# Mutating an antibody Fv against a Dabb family protein

Target, a Dabb family protein from Bacillota: MIKHIVFWRMKPEANGNDMHTNIKIAAEKLDEVAKQFPKLRSITHHTCIFSGAHYWDYVEEMEFDDLDALKEWAAFPPHKALHDFVESIRTERAAVDYEF

Starting heavy (HC) and light (LC) chains, each numbered sequentially: VH: QVQLVQSGAEMKKPGASVKVSCKASGYTFTDSYIHWVRQAPGQGLEWMGWIYPKSGNTNYAQKFQDWVTMTRDTSINTAYMELRLRSDDTAVYYCARINGPRIRGAFADWGQGTLVTVSS VL: DIQMTQSPSFLSASVGDRVTITCRASQGIFNMLAWYQQKPGKAPKLLIYAADNLQRGVPSRFGGSGSGTEFTLTISSLQPEDFATYYCQQGLIEPYTFGPGTKVEIK

A model of the two together, with the target as the first chain:
């Protein structure tokens, strides 16, 4: 099993939207893409309840069967579209991938 | 009813500047981004950038970054686009609004357009 | 930047005809596509948002479909007032970009 955890810090505004709106769009599209990818075993995502220099704004956690499933996810065209959108709205990204 | 009413047509020479106004009514002016889109005669639509009236923050398309300035006056619900003109800037200039996240990046409301003619 | 293309660039059709216009994005945009009608001397008018949602006040003969990179606008029974140019636009990522337009003439 592979755990994939990603944290983002978001721009205060992008694409003519505020941060709250952009996080909502990203979360909705992530759920849509996840439904199309059966090798994704579990997914959660949450908005941070605090703001400030010590906090990240948004987190997602995913579980995949194996490294091949994670690679397939990375190449999945609907996920690529989501990745491009998130790149346009974020300032920073941190990720941890581990085997369990 | 949402309305965006723009200032009248302008004739200018290259090197001059033009300032086009866009007066909003029928919604809370500070709640929506105002976008500017232009259309050269007989051509398609080109996005120029936006201003957020609440903050005054702007974002310009790379092509316009050094010669457009977008401002607003929240006391009279009016956005402005000022452009330093070159000979190829003849176009109709539109202000437009995206009506909330439900519309998802579509311009639901448009001003009537302002023709700016640049001639030497 | 996301490039938008349209096909055909021009068409001529009779009143009552079914008309289909296609739009392609250079990369995936989900359903974040809008369609506009523009008549000479007028501002664009929003017809369809989010690929298949009819804007308020738009006649039901207009419909949209598609997702990802390929989209269609359909006019089920062309009327004389539908003589116009039609544009698609992606609204996912700035710069927002428009297709080059499809001019529809009534025979």
């Amino acid at each position: 099993m592979i755990k994939h955890i990603v944290f983002w810090r978001m721009k205060p505004e992008a694409n003519g939207n505020d941060m709250h709106t952009n996080i909502k769009i990203a979360a909705e599209k992530l759920d849509e893409v996840a439904k199309q990818f059966p090798k994704l075993r579990s997914i959660t995502h949450h908005t941070c309840i605090f703001s400030g220099a010590h906090y990240w704004d948004y987190v997602e956690e995913m579980e995949f069967d194996d490294l091949d499933a994670l690679k397939e996810w990375a190449a999945f065209p609907p996920h690529k579209a989501l990745h491009d959108f998130v790149e346009s709205i974020r300032t920073e990204r941190a990720a941890v991938d581990y085997e369990f | 009813q949402v309305q965006l009413v723009q200032s009248g047509a302008e004739m200018k020479k290259p090197g001059a500047s033009v300032k086009v106004s866009c007066k909003a009514s029928g919604y809370t002016f500070t709640d929506s981004y105002i976008h500017w889109v232009r259309q050269a005669p007989g051509q398609g639509l080109e996005w120029m950038g936006w201003i957020y009236p609440k903050s005054g923050n702007t974002n310009y398309a790379q092509k316009f970054q050094d010669w457009v300035t977008m401002t607003r006056d929240t006391s009279i619900n009016t956005a402005y686009m000022e452009l330093r003109l070159r000979s190829d800037d003849t176009a109709v200039y539109y202000c437009a609004r995206i009506n909330g996240p439900r519309i998802r990046g579509a311009f639901a409301d448009w001003g009537q357009g302002t023709l700016v003619t640049v001639s030497s | 930047d996301i490039q938008m293309t349209q096909s055909p660039s021009f068409l001529s059709a009779s009143v009552g005809d079914r008309v289909t216009i296609t739009c392609r994005a250079s990369q995936g945009i989900f359903n974040m596509l809008a369609w506009y009608q523009q008549k000479p001397g007028k501002a664009p008018k929003l017809l369809i948002y989010a690929a298949d949602n009819l804007q308020r006040g738009v006649p039901s003969r207009f419909g949209g479909s598609g997702s990802g990179t390929e989209f269609t606008l359909t006019i089920s029974s062309l009327q004389p007032e539908d003589f116009a140019t039609y544009y698609c636009q992606q609204g996912l990522i700035e710069p927002y970009t428009f297709g080059p337009g499809t001019k529809v003439e009534i025979k």

All structures here were modeled, so every effect on binding is a prediction, not a measurement.

## LC Gly28→Ser

LC Gly28, in CDR-L1, only grazed target Ala81. The takeaway for serine was that predicted binding deteriorated sharply.

No reliable pose emerged, and the starting sequence remained the working design. So faint a contact does not explain the loss, though the loop may have relied on glycine's backbone freedom.

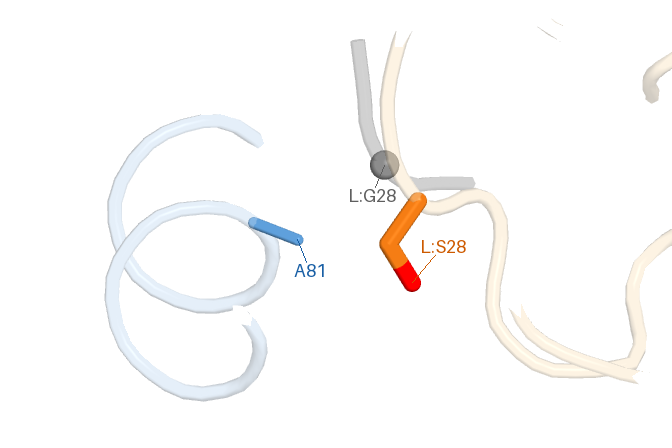
LC Gly28→Ser beside target Ala81, with the old side chain gray, the new one orange and target residues blue. Throughout, dashed lines are the polar contacts of just the one model drawn; the text follows the consensus of the predictions, so the two can differ.

## LC Leu92→Arg

LC Leu92, in CDR-L3, rested against Phe85 on a target helix. Against the working design, the arginine variant lost heavily on predicted affinity.

It could not be placed confidently. A charged side chain probably suited this hydrophobic contact poorly.

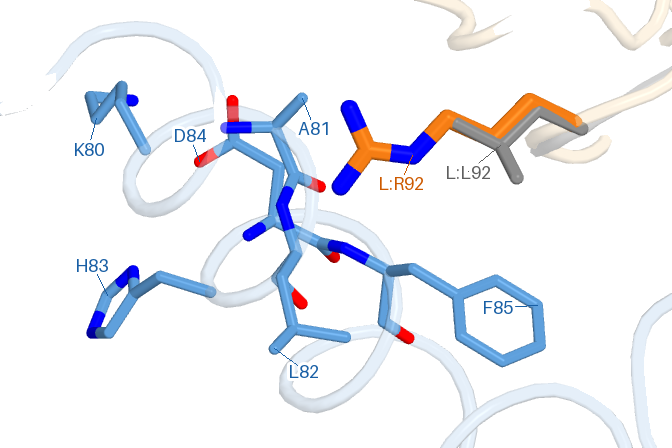
LC Leu92→Arg, overlaid on the earlier pose, near target Ala81, Asp84 and Phe85.

## HC Asn57→Gly + LC Tyr96→Ile

HC Asn57, in CDR-H2, touched and hydrogen-bonded to target Glu13, while LC Tyr96, in CDR-L3, bonded to the backbone of target Asn15. With both mutations in the sequence, predicted affinity was lower.

Neither replacement kept a steady contact. Both lack a polar side chain to bond with this target loop, but their shares of the loss could not be separated.

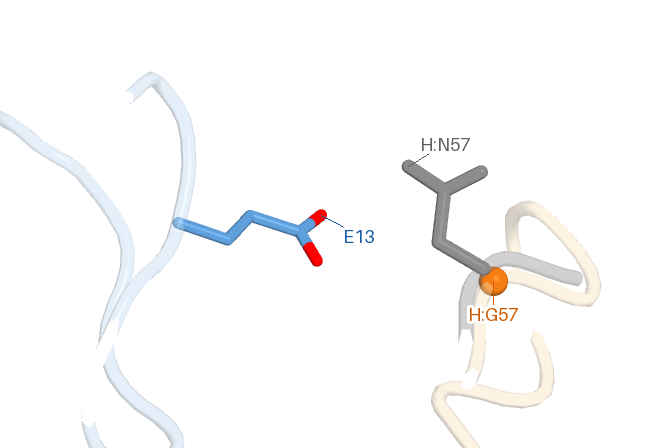
HC Asn57→Gly beside target Glu13.

## LC Tyr96→Arg

This design changed only LC Tyr96, the partner of target Asn15's backbone. Once arginine was introduced, the binder was expected to grip far more loosely than the working design.

The model gave no dependable pose. Arginine can donate hydrogen bonds, so tyrosine's shape or neutrality may also have mattered.

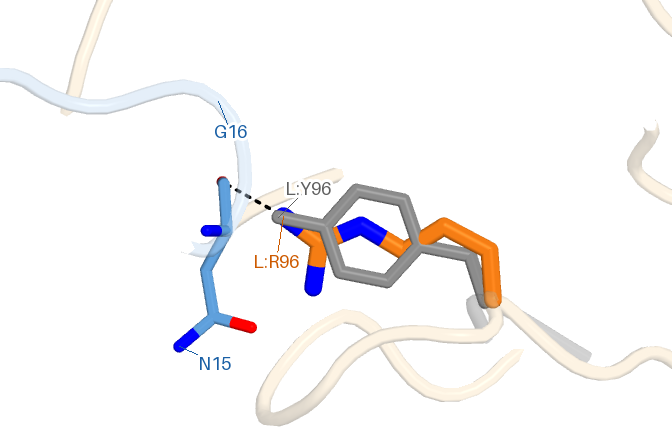
LC Tyr96→Arg near target Asn15 and Gly16.

## HC Tyr33→Lys + LC Phe30→Leu

HC Tyr33, in CDR-H1, lay against target Glu13, Gly16 and Asn17 and hydrogen-bonded to Glu13. LC Phe30, in CDR-L1, covered target Lys29, Val33, Ala81 and Leu82. The computed outcome for target engagement was a large loss.

The complex became uncertain. Removing two aromatic rings plausibly cost packing on both the target's loop and its helices, although neither mutation was tested alone.

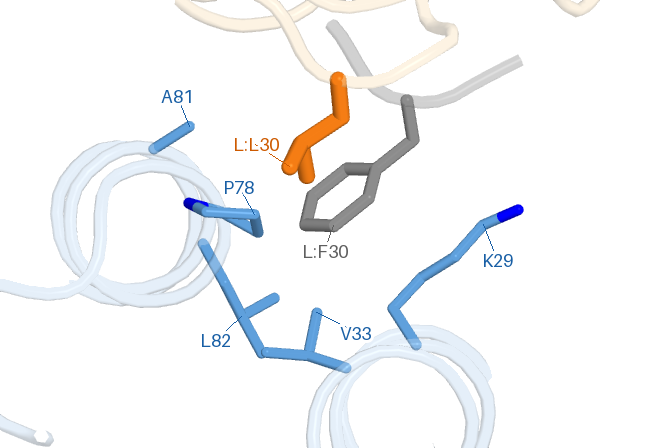
LC Phe30→Leu among target Lys29, Val33, Ala81 and Leu82.

## LC Met32→Phe + LC Glu94→Asp

LC Met32, in CDR-L1, had no stable contact. LC Glu94, in CDR-L3, touched target Asn15 and hydrogen-bonded with it and the backbone of target Gly16. Together, the mutations made the binder stickier in the model, and this became the working design.

Phe32 reached target Ile25, while Asp94 held Asn15 but released Gly16. HC Tyr33 gained backbone bonds to target Asn17 and Asp18, and LC Tyr96 settled against Asn15. LC Phe30 lost target Val33, and LC Asn31 lost its bond to target Lys29. The new hydrophobic contact is a plausible source of the gain, but either mutation could have contributed.

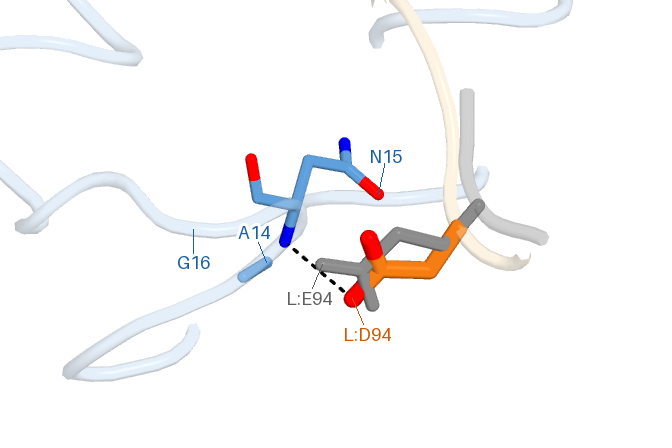
LC Glu94→Asp beside target Ala14, Asn15 and Gly16.

## LC Phe32→Tyr + LC Asp94→Gly

LC Phe32 now leaned on target Ile25, and LC Asp94 held target Asn15. The takeaway for this pair was a steep decline in predicted binding.

No trustworthy pose was found. A hydroxyl near Ile25, the missing carboxylate or a floppier CDR-L3 could each have been responsible.

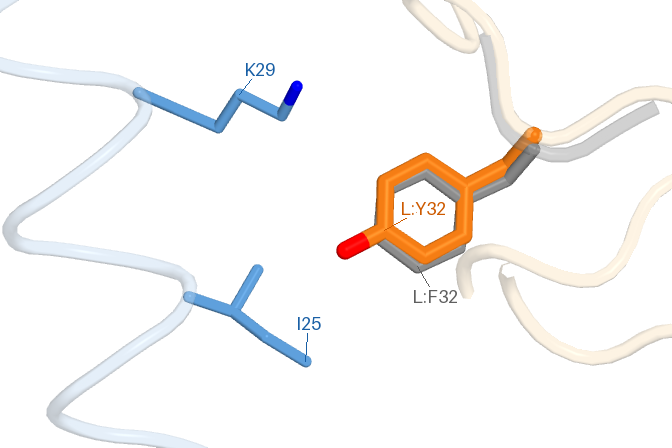
LC Phe32→Tyr, overlaid on the earlier pose, near target Ile25 and Lys29.

## LC Asp94→His

LC Asp94 bonded to target Asn15 through both its backbone and its side chain. Compared with the working design, the histidine variant lost badly on predicted affinity.

Its placement was unresolved. A carboxylate accepts hydrogen bonds from backbone amides well, and the bulkier ring probably could not reproduce that arrangement.

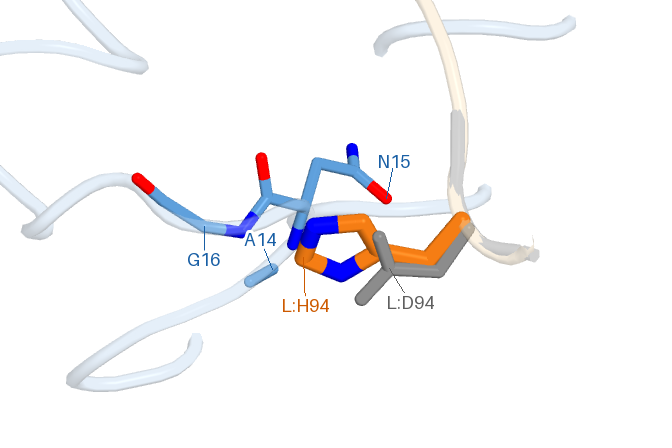
LC Asp94→His, overlaid on the earlier pose, near target Ala14, Asn15 and Gly16.

## LC Asp94→Thr

The same contact between LC Asp94 and target Asn15 was next offered a small, neutral side chain. With threonine in the sequence, computed affinity was much lower.

Again there was no reliable pose, suggesting that polarity alone could not replace the acid.

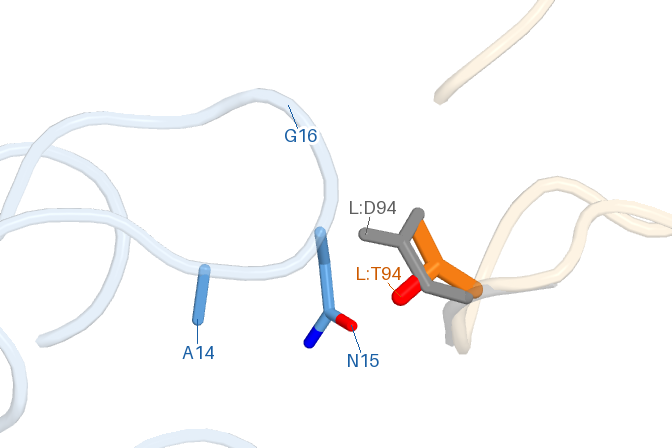
LC Asp94→Thr, overlaid on the earlier pose, near target Ala14, Asn15 and Gly16.

## LC Phe32→Tyr + LC Ile93→Pro

LC Phe32 touched target Ile25, and LC Ile93, in CDR-L3, touched target Phe85 and Ser88. Once both were replaced, the binder was predicted to hold the target far more loosely.

It had no convincing placement. Proline may have distorted CDR-L3, but Tyr32 was never tried alone, so the cause stayed open.

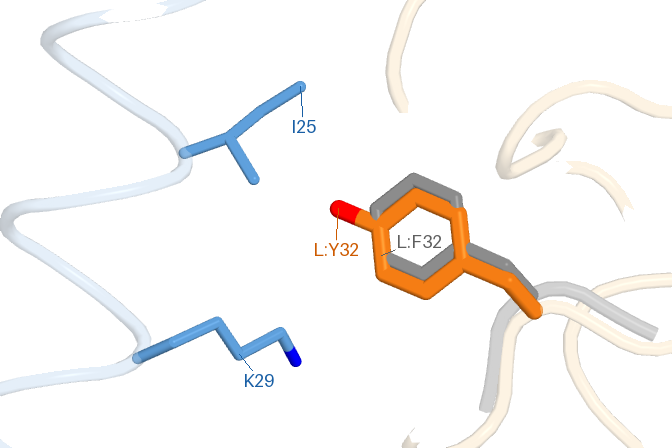
LC Phe32→Tyr, overlaid on the earlier pose, beside target Ile25 and Lys29.

## LC Gly28→Leu

LC Gly28 still only brushed target Ala81. For modeled engagement, the outcome of leucine was a major loss.

No dependable complex formed in the model, so nothing suggested that added hydrophobic bulk could exploit Ala81.

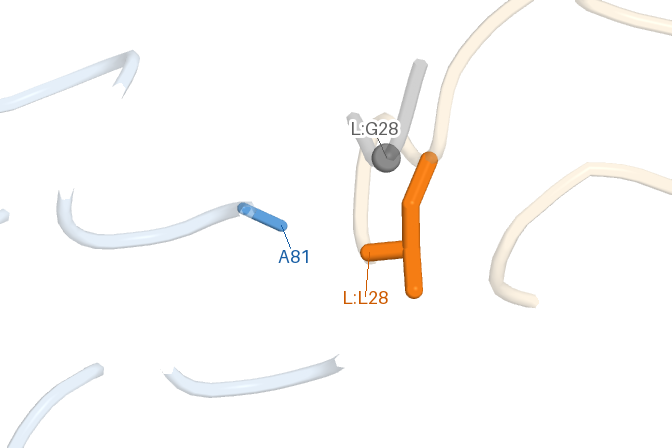
LC Gly28→Leu beside target Ala81.

## LC Gly28→Gln

Here a long, polar side chain replaced LC Gly28 at the margin of target Ala81. Glutamine left the binder much less sticky in the prediction.

The pose was again uncertain. Similar results from such different side chains hinted that glycine mattered for the loop's shape.

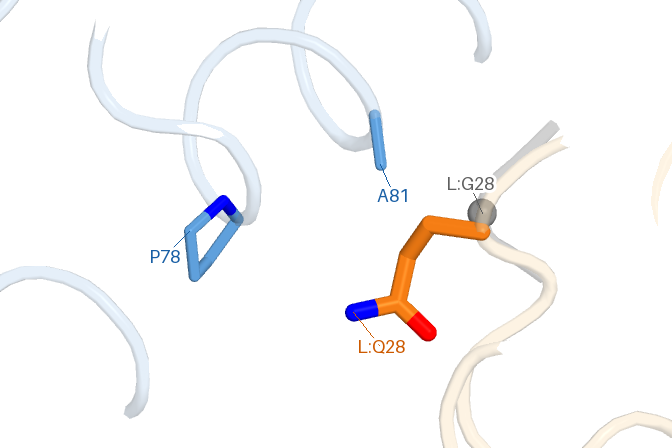
LC Gly28→Gln near target Pro78 and Ala81.

## LC Leu92→Phe

In the working design, LC Leu92 touched target Phe85 and made a backbone hydrogen bond to target Asn15. The takeaway for phenylalanine was that predicted binding improved, and the mutation was carried forward.

Phe92 kept the Phe85 contact without the backbone bond, and LC Phe30 regained target Val33. A larger nonpolar ring likely fitted this patch better, consistent with the earlier result for arginine.

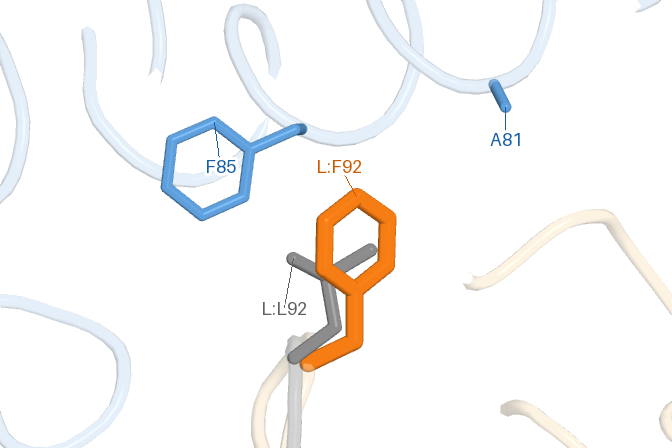
LC Leu92→Phe near target Ala81 and Phe85.

## LC Ile93→Val

LC Ile93 sat against target Asp84, Phe85 and Ser88. Against the working design, the valine variant fell far behind on predicted affinity.

No confident placement remained. Valine is just one carbon smaller, so reach to the helix may have mattered, though the contacts hardly explain so large an effect.

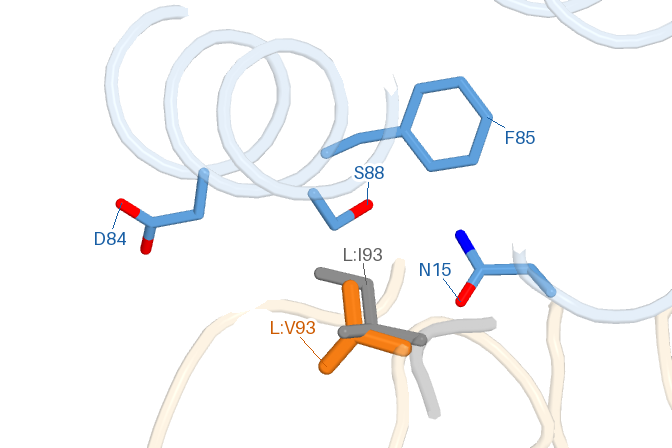
LC Ile93→Val among target Asn15, Asp84, Phe85 and Ser88.

## HC Tyr33→Phe

HC Tyr33 lay across target Glu13, Gly16 and Asn17, hydrogen-bonding to Glu13 and the backbones of target Asn17 and Asp18. With phenylalanine in the sequence, predicted affinity was higher, making this the working design.

Phe33 gave up those bonds but kept the packing, and HC Trp50 gained contact with Glu13. The ring seemed to be what counted; the hydroxyl's bonds may not have repaid the cost of shedding water.

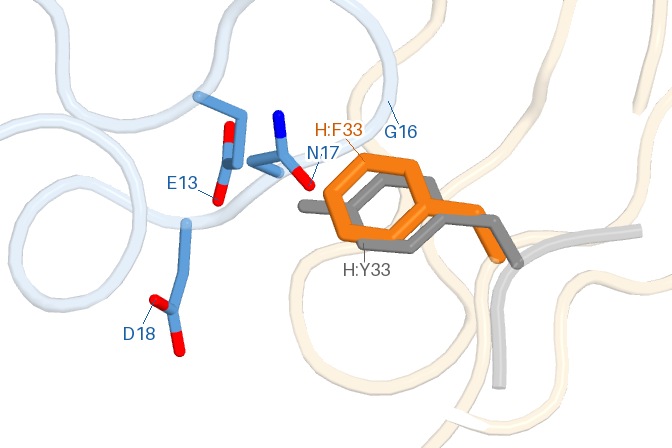
HC Tyr33→Phe beside target Glu13, Gly16, Asn17 and Asp18.

## LC Asp94→Ser

LC Asp94 still touched target Asn15 and bonded to it through backbone and side chain. Once serine was introduced, the expected grip was far weaker than the working design's.

Ser94 kept only the bond from its own backbone, and HC Trp50 lost target Ala14. This supported the inference that the carboxylate secured the target loop.

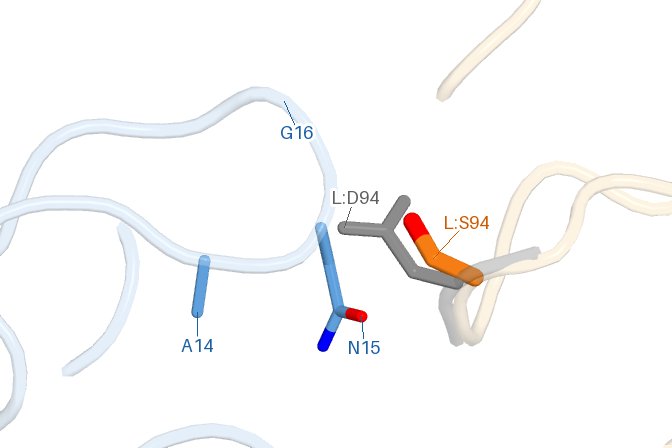
LC Asp94→Ser near target Ala14, Asn15 and Gly16.

## LC Gly28→Phe + LC Phe30→Trp

LC Gly28 skimmed target Ala81, while LC Phe30 covered target Lys29, Val33, Ala81 and Leu82. The pair's predicted outcome for engagement was a loss.

Phe28 still only skimmed Ala81. Trp30 traded Val33 for target Phe85, and HC Pro101 picked up target Thr21. Position 28 could evidently hold a large side chain in this setting, but losing either glycine or the Val33 contact might explain the decline.

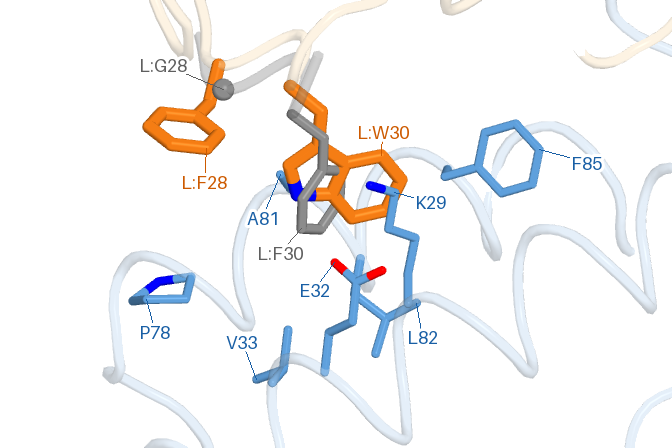
LC Gly28→Phe + LC Phe30→Trp near target Lys29, Val33, Ala81, Leu82 and Phe85.

## HC Arg104→Asp + LC Phe30→Thr

HC Arg104, in CDR-H3, formed a salt bridge with target Glu28 but lay near the like-charged target Lys29. LC Phe30 spanned target Lys29, Val33, Ala81 and Leu82. These mutations rendered the modeled binder less sticky.

Asp104 made no lasting contact, and Thr30 retained only Lys29. HC Ile103 gained target Thr21 and Ile25, and LC Asn31 bonded to Lys29 again. Those additions apparently could not offset the combined loss of the salt bridge and aromatic packing.

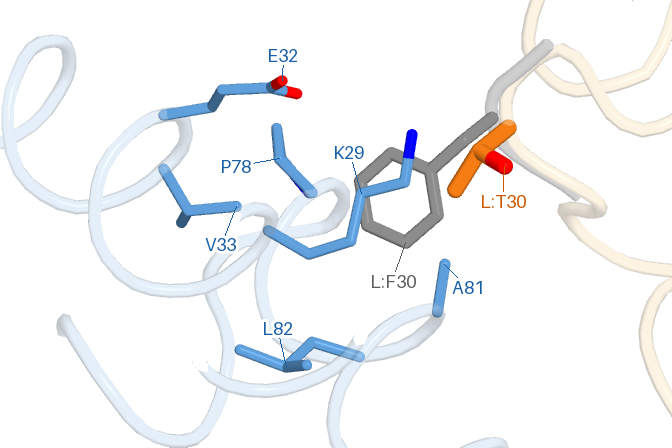
LC Phe30→Thr near target Lys29, Val33, Ala81 and Leu82.

## The final design

The best design carried HC Tyr33→Phe + LC Met32→Phe + LC Leu92→Phe + LC Glu94→Asp. It had a confidently modeled interface and was predicted to bind far better than the start.

Final sequence: VH: QVQLVQSGAEMKKPGASVKVSCKASGYTFTDSFIHWVRQAPGQGLEWMGWIYPKSGNTNYAQKFQDWVTMTRDTSINTAYMELRLRSDDTAVYYCARINGPRIRGAFADWGQGTLVTVSS VL: DIQMTQSPSFLSASVGDRVTITCRASQGIFNFLAWYQQKPGKAPKLLIYAADNLQRGVPSRFGGSGSGTEFTLTISSLQPEDFATYYCQQGFIDPYTFGPGTKVEIK

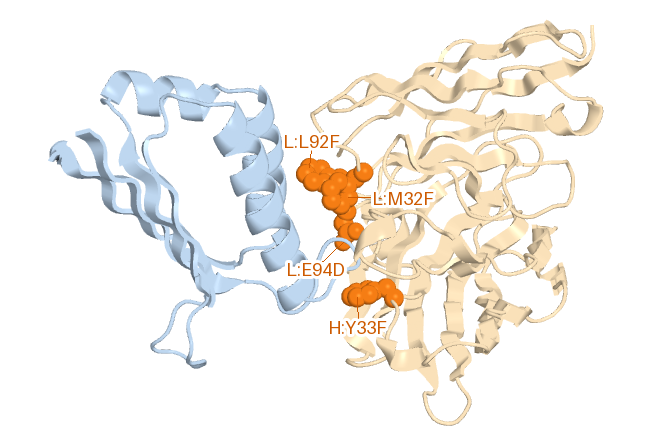
The final complex, with the target pale blue, the binder pale orange and the mutated side chains as orange spheres.

## What this target wants from a binder

On the target's helices, the predictions favored nonpolar side chains: LC Phe30 across Lys29, Val33, Ala81 and Leu82, LC Phe32 on Ile25, LC Phe92 on Phe85, and LC Ile93 along Asp84, Phe85 and Ser88. Polar partners accompanied them, with HC Arg104 meeting target Glu28 and LC Gln27 meeting target Asp84.

On the target loop from Glu13 to Asn17, they favored aromatic packing from HC Phe33, Trp50 and Tyr52. HC Ser55 and Asn57 hydrogen-bonded to target Glu13, while LC Tyr96 and an acid at LC 94 held the backbone of target Asn15.

The predictions argued against replacing LC Gly28, removing the acid at LC 94, shortening LC Ile93 or putting arginine at LC 92 or 96. Replacing LC Phe30 also fared poorly, though it was only tried alongside other mutations.